Target, the bacterial hydrogenase maturation factor HypA: MHEVSIAQSLIQILEDEMGQFENAHLKSVRVRVGELSGVVPDALLFAFEVCSKGTVADGAVLHIEEVSARGFCNVCKEEFQLEVPFLICPKCGTSDIEVLSGRELEIDNMDVENEE

Starting nanobody, numbered sequentially along the chain: QVQLVESGGRLVQTGGSLRLSCAASGDNFINYRMGWFRQAPGKEREFVAAISGRSEKKYYADSVAGRFTISRDNAKNTVALQMNSLKPEDTAIYYCAAKHARSLNPEYKYWGQGTQVTVSS

Predicted starting complex, target first:
């Protein structure tokens, strides 16, 4: 499953980032998910909850920032909201557009607590 | 923005060894997961090996595990692929690739031009 693979990749990255010299506790992680990424946020949240058990991410909260798919039409010279998954201008129907946002799939930040 | 240049590909005999190198320039190298891929004539590009930035954790395709070793030199911004016990099936163009360590996208973003490895019997 696509979201399970993404959740596993996320946990692997978190292990790599937190595998430094400290006993650190991950409180939360924020991930940016674009509308064009093909990732369903609710499915990713579920996959993370399941995959994180027994890992450095156990008990951590996953925050998903959904990023809108926006484009620029080279014919109309206007920025617009893409109707996902279609990469066409809603005004004139051209495919001659630039994707400005919506392809994000990345960790934004982590909230880590060191235990003394 | 990352630029990648591979080197070291050549003709070798079955059972031989070869070391590929990839020089990276641009953004901070430690923040990138580095990978090697290969493409034989008429086949799809396939994963060979990867190495994470900070932890230097290594990953290998089953077909090369035990024969190939990936490594990185963060001071020189290079990644290397040591290939031992080469077989004719290892003949391919080998590509260096990079993606940001925090990217969850399974696809690598930056690619080199490739270097040809030919293993003769």
């Amino acid at each position: 499953m696509h979201e399970v693979s993404i959740a596993q990749s996320l946990i692997q990255i978190l292990e790599d980032e937190m595998g430094q010299f400290e006993n650190a506790h991950l409180k939360s992680v924020r991930v940016r998910v674009g509308e064009l990424s093909g990732v369903v946020p609710d499915a990713l949240l579920f996959a993370f909850e399941v995959c994180s058990k027994g890992t450095v991410a156990d008990g951590a909260v996953l925050h998903i920032e959904e990023v809108s798919a926006r484009g620029f039409c080279n014919v109309c010279k206007e920025e617009f909201q893409l109707e996902v998954p279609f990469l066409i201008c809603p005004k004139c129907g051209t495919s001659d557009i630039e994707v400005l946002s919506g392809r994000e799939l990345e960790i934004d930040n982590m909230d880590v607590e060191n235990e003394e | 923005q990352v630029q990648l240049v591979e080197s070291g590909g050549r003709l070798v005999q079955t059972g031989g060894s070869l070391r590929l190198s990839c020089a990276a320039s641009g953004d901070n190298f430690i923040n990138y997961r580095m990978g090697w891929f290969r493409q034989a004539p008429g086949k799809e590009r396939e994963f060979v090996a990867a190495i994470s930035g900070r932890s230097e954790k290594k990953y290998y395709a089953d077909s090369v595990a035990g024969r190939f070793t990936i490594s990185r030199d963060n001071a020189k911004n290079t990644v290397a692929l040591q290939m031992n016990s080469l077989k004719p099936e290892d003949t391919a163009i080998y590509y260096c690739a990079a993606k940001h360590a925090r990217s969850l996208n399974p696809e690598y973003k930056y690619w080199g031009q490739g270097t040809q490895v030919t293993v003769s019997s």

All structures and outcomes here were computed, with effects judged at the predicted interface, and none was measured.

## Variant 1

For binding to HypA, S52->G in CDR2 with L104->S in CDR3 was predicted to be severely detrimental. The complex could no longer be modelled with confidence. Binder S52 had only grazed target D16, but L104 had packed against target I6, S9, L10, V31, L105, E106 and I107. A small, polar serine probably could not fill that largely hydrophobic site.

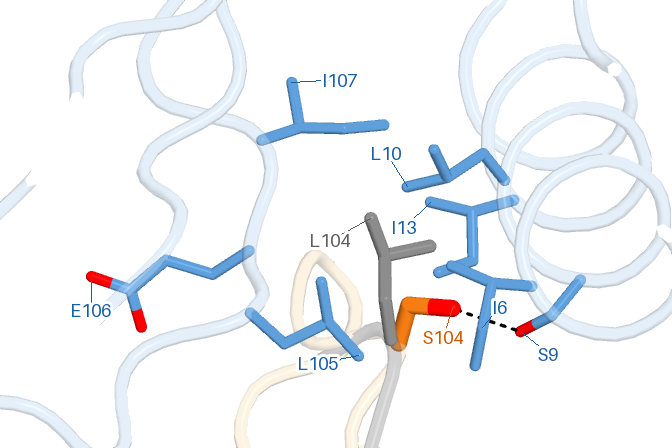
L104->S, with the old side chain in gray, the new in orange and target residues, including I6, L10 and L105, in blue. Dashes in these pictures mark polar contacts in a single prediction; some don't hold up in repeat predictions, and the text doesn't count them.

## Variant 2

The S52->G, N105->D variant performed worse in the prediction than the current lead, still the starting nanobody. Old and new residues alike only brushed the target, position 52 at D16 and position 105 at L105, so the contacts did not explain the decline. A pose survived with G52, which implicated L104->S in the previous collapse.

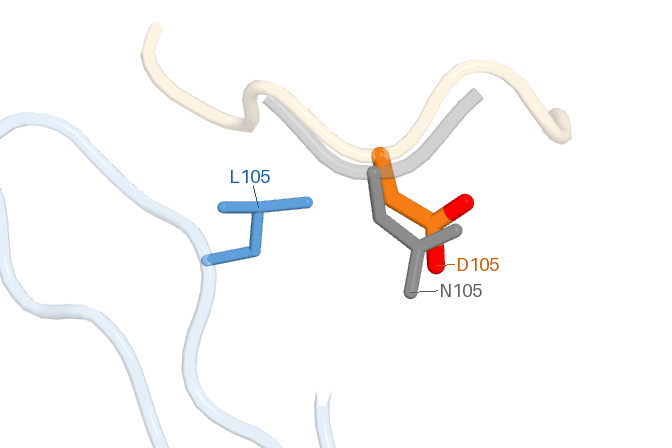
N105->D beside target L105.

## Variant 3

With E56->G, K57->R and R102->Y, predicted affinity was about the same as the current lead's. Position 56 stayed clear of the target, while R57 gained a salt bridge to target D16. In CDR3, Y102 traded arginine's salt bridge with target E17 for a hydrogen bond and packing on I13 and E17, keeping its contacts with I107. Gains and losses may have cancelled, and the lead stood.

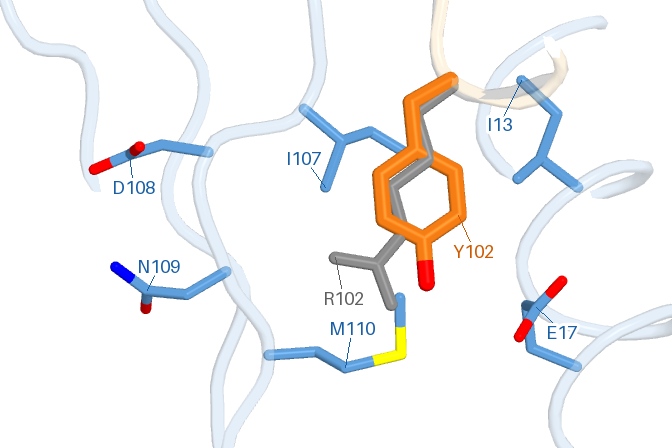
R102->Y near target I13, E17 and I107.

## Variant 4

Together, S52->D and S103->G were computed to be detrimental to binding. Binder D52 placed a negative charge near target D16, a plausible source of repulsion. G103 lost only a glancing contact with target E106, though glycine may also have loosened CDR3.

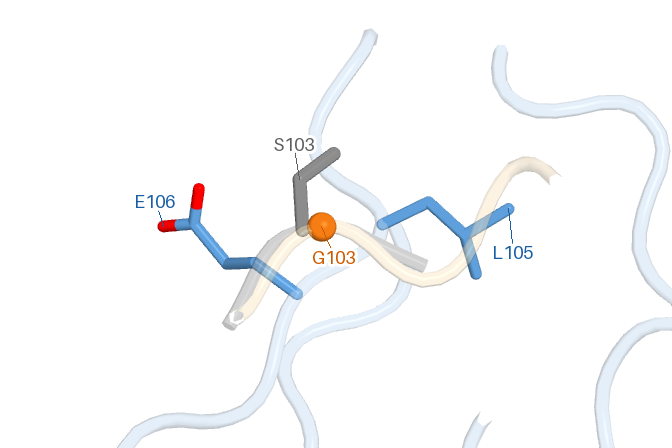
S103->G near target L105 and E106.

## Variant 5

The K57->L, S103->V variant was modelled as performing on par with the current lead. Binder L57 packed on target E15 and D16, where lysine had hardly reached D16, and S52 and S55 gained hydrogen bonds to D16. V103, like serine, only skimmed the target. The extra contacts brought no clear benefit, and neither mutation was kept.

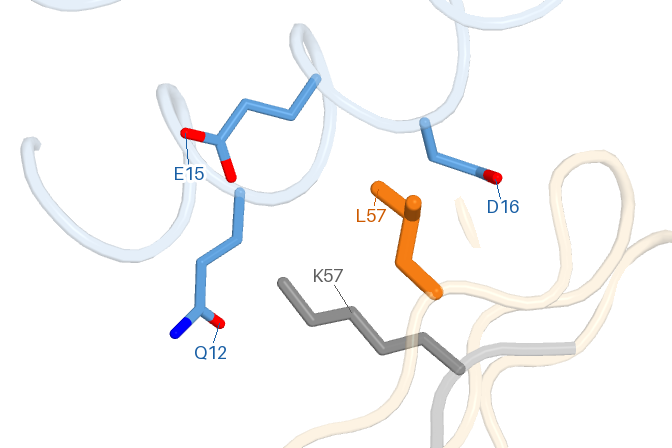
K57->L beside target Q12, E15 and D16.

## Variant 6

With A101->L and L104->A, expected affinity fell far below the current lead's, and no reliable pose emerged. Binder A101 had only brushed target I13, so leucine may have crowded it. The likelier cause was L104->A: alanine is nonpolar but short, and both variants that shrank this side chain lost the pose.

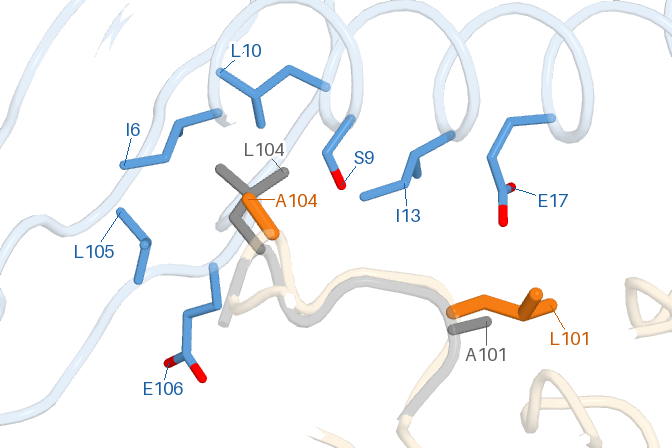
L104->A and A101->L, with target residues including I6, L10, I13 and L105.

## Variant 7

For binding, Y59->S with L104->Y was predicted to be neutral, leaving the lead unchanged. Binder S59 gave up tyrosine's packing on target Q12. Y104 retained most of leucine's hydrophobic partners and its backbone pairing with target L105, and added hydrogen bonds to target S9 and the backbone of R32. The site apparently had room for an aromatic ring.

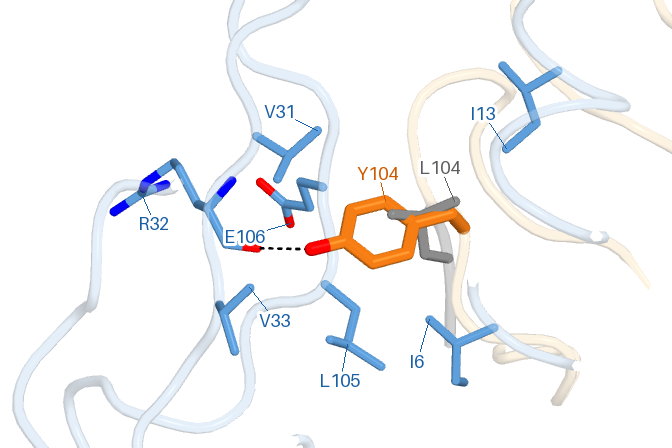
L104->Y among target I6, V31, R32 and L105.

## Variant 8

The Y59->L, N105->V variant performed level with the current lead in the model and was not kept. Binder L59 lost the contact with target Q12, and L104 stopped packing on I107. V105, however, packed on target L105, which asparagine had only grazed, and this nonpolar pairing may have offset the losses.

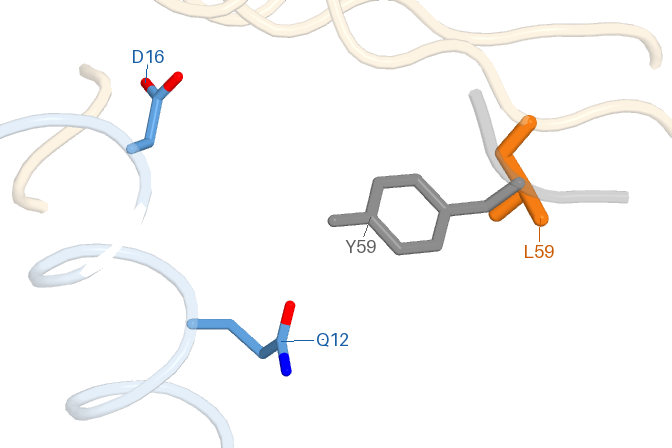
Y59->L near target Q12 and D16.

## Variant 9

With S55->D alone, predicted affinity was lower than the current lead's. Binder S55 had packed on target D16, and aspartate brought a like charge to that spot. Binder Y59 also lost its packing on Q12. Uncompensated repulsion between the two carboxylates was the likely cause.

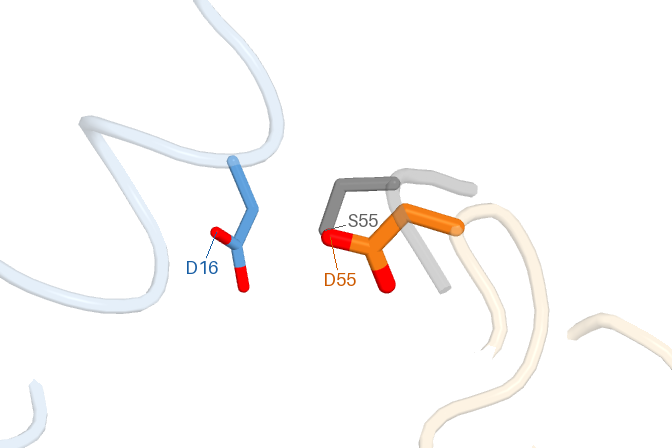
S55->D beside target D16.

## Variant 10

Paired with Y59->Q, S55->D was computed to be neutral for binding, and the lead stayed. Binder D55 still sat near target D16, and Q59 made no lasting contact. This time binder K57 formed a salt bridge with D16, which may have compensated for the repulsion.

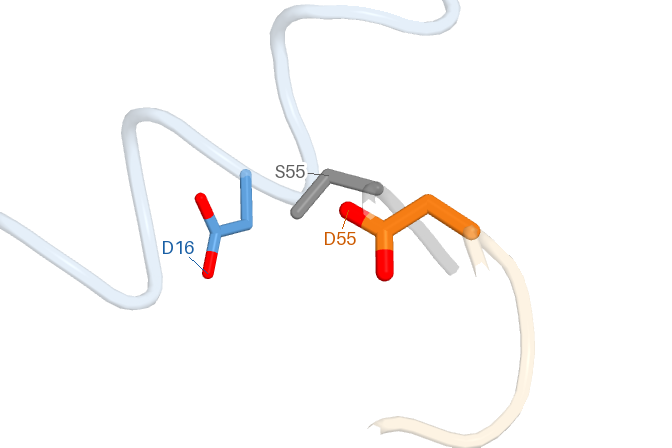
S55->D, in the variant with Y59->Q, beside target D16.

## Variant 11

The R54->N, S55->G, L104->I variant was predicted to outperform the current lead and replaced it. Binder N54, like arginine, only brushed target Q20, and G55 let go of D16. I104 kept the hydrophobic contacts, added target I13 and made a backbone hydrogen bond to S9. Binder R33 gained packing on target Q12, K99 a hydrogen bond to S9, and R102 a further bond to the I107 backbone in place of packing. Branched isoleucine may have seated CDR3 better, but its share could not be separated.

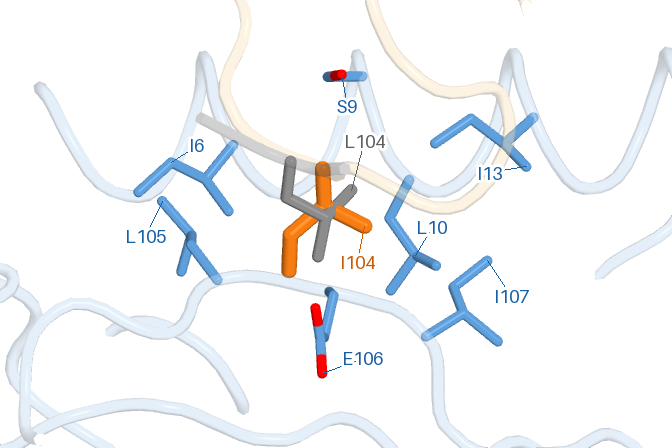
L104->I among target I6, S9, L10, I13 and L105.

## Variant 12

With R33->G in CDR1 and I104->L, modelled affinity was lower than the current lead's. Binder G33 lost arginine's packing on target Q12 and its salt bridge with D16. L104 still filled the hydrophobic site, but the hydrogen bonds from it and from binder K99 to target S9 disappeared. Either mutation could have contributed.

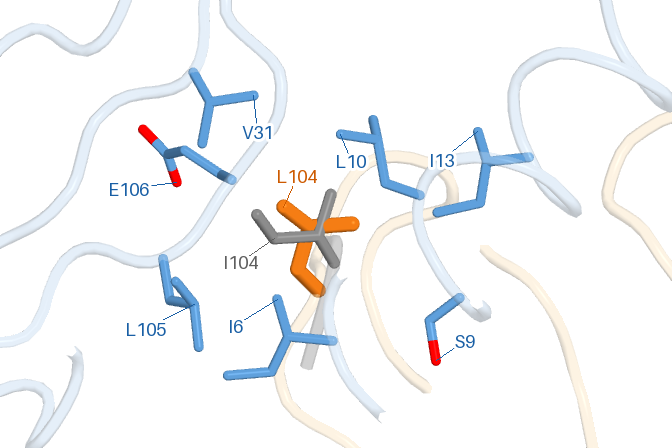
I104->L among target I6, S9, L10, V31 and L105.

## Variant 13

For binding, R33->M with A101->Y was predicted to be detrimental. Binder M33, long but uncharged, kept neither of arginine's contacts with target Q12 and D16. Y101 still only grazed target I13, while binder I104 lost packing on I13 and E106. Both replacements of R33 had accompanied a decline, suggesting that its positive charge suited the acidic D16.

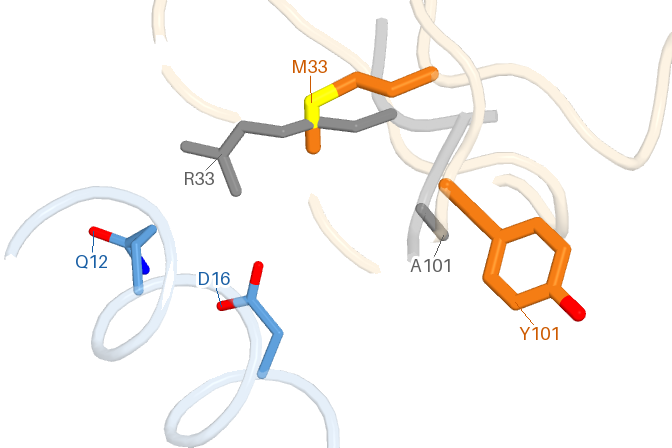
R33->M and A101->Y, with target Q12 and D16.

## Variant 14

The S52->P, G53->A variant performed better than the current lead in the prediction and became the new lead. Binder P52 packed on target D16, as serine had in the preceding lead, and position 53 stayed out of contact. Binder K57 and I104 even lost packing on D16 and I13, respectively. Contacts did not account for the gain, but both mutations restrict the backbone and may have steadied CDR2.

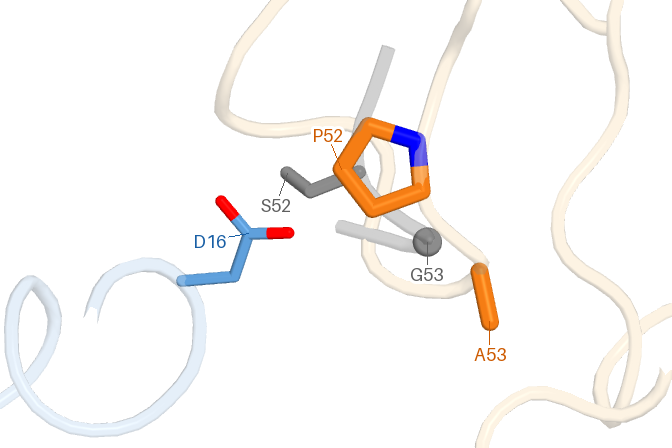
S52->P and G53->A near target D16.

## Variant 15

With Y59->E, R102->N and I104->L, computed affinity was lower than the current lead's. Binder Y59 had been packing on target Q12 and D16 and hydrogen bonding to D16, whereas glutamate only brushed Q12. N102 kept the backbone pairing with target I107 but lost a second bond there and a salt bridge to E106. L104 closely matched isoleucine's contacts, although binder K99 again lost its bond to S9. The lost polar contacts plausibly explained the drop.

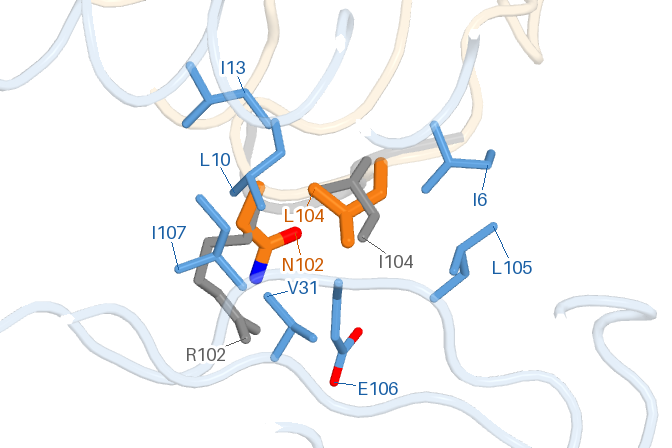
I104->L and R102->N, with target residues including I6, L105, E106 and I107.

## Variant 16

On its own, E56->G was predicted to be beneficial for binding, and it was carried forward. Neither residue made a lasting target contact, so the reason was not evident. Removing a negative charge from the loop near target D16 may have helped, as may glycine's backbone freedom. In variant 3, a different background and two accompanying mutations could have masked the effect.

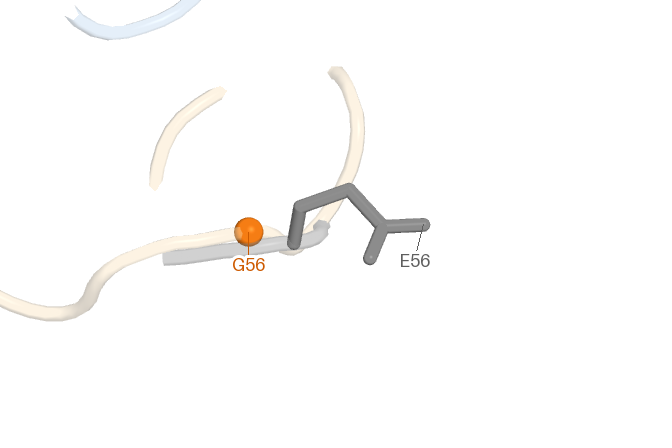
E56->G, with no target residue close enough to be drawn.

## Variant 17

The P52->S variant was modelled as performing worse than the current lead. Both residues packed on target D16. Binder R33 lost a hydrogen bond to target Q12, while Y59 gained one and I104 packed more widely. This single reversion showed that proline itself was favored here, perhaps because it held CDR2 in shape.

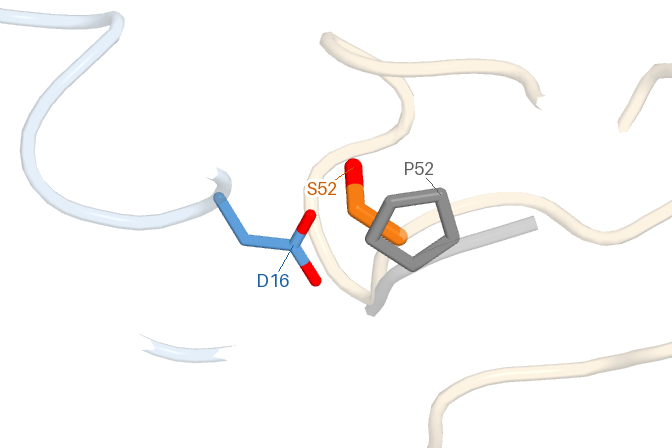
P52->S beside target D16.

## Variant 18

With S103->V and P106->A, predicted affinity was far lower than the current lead's. Binder V103 remained at the margin of the interface, but A106 lost proline's packing on target S5 and I6. Hydrogen bonds from binder R33 to Q12 and K99 to S9 also vanished, as did Y59's packing on Q12. Since V103 had been tolerated in variant 5, losing the rigid, nonpolar proline ring was the likelier cause.

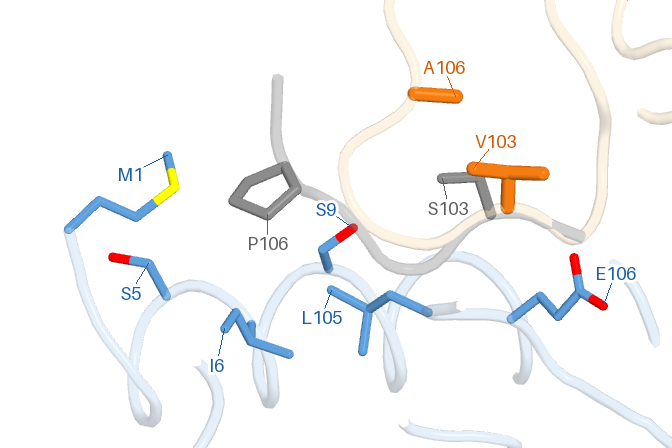
S103->V and P106->A, with target residues including S5, I6, S9 and L105.

## Final design

Variant 16 was the best overall, carrying S52->P, G53->A, R54->N, S55->G, E56->G and L104->I. Its interface was confidently modelled, and it was predicted to bind far better than the starting nanobody.

Final sequence: QVQLVESGGRLVQTGGSLRLSCAASGDNFINYRMGWFRQAPGKEREFVAAIPANGGKKYYADSVAGRFTISRDNAKNTVALQMNSLKPEDTAIYYCAAKHARSINPEYKYWGQGTQVTVSS

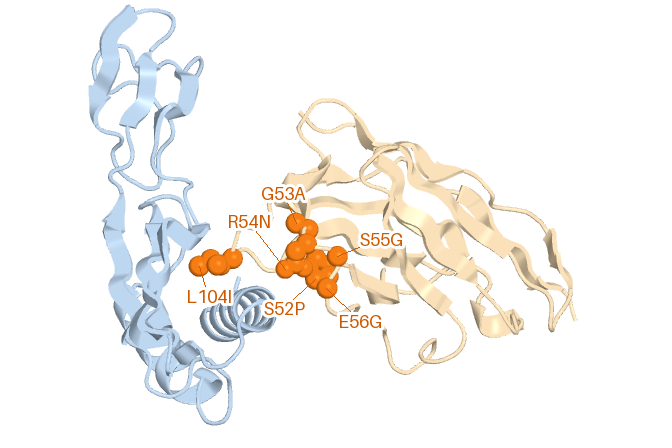
The final complex, with HypA in pale blue, the nanobody in pale orange and side chains that differ from the start as orange spheres.

## What HypA wants from a binder

The predictions favored a large hydrophobic side chain at binder position 104, set between target helix residues I6 and L10 and strand residues V31, L105 and I107. Isoleucine featured in the best design, and leucine and tyrosine also fitted. Around it, the backbones of binder 102 and 104 paired with target I107 and L105, binder N105 packed on L105, P106 covered S5 and I6, and K99 hydrogen bonded to S9.

At target Q12 and D16, the models favored a positive partner, binder R33, supported by Y59, although that tyrosine was replaceable in early variants. CDR2 did best with proline at 52 and glycine at 56, probably through loop shape or charge more than added contacts.

The predictions argued against small residues at binder 104, uncompensated acidic residues near target D16 and, less certainly because other mutations came with them, replacements of binder R33 or P106.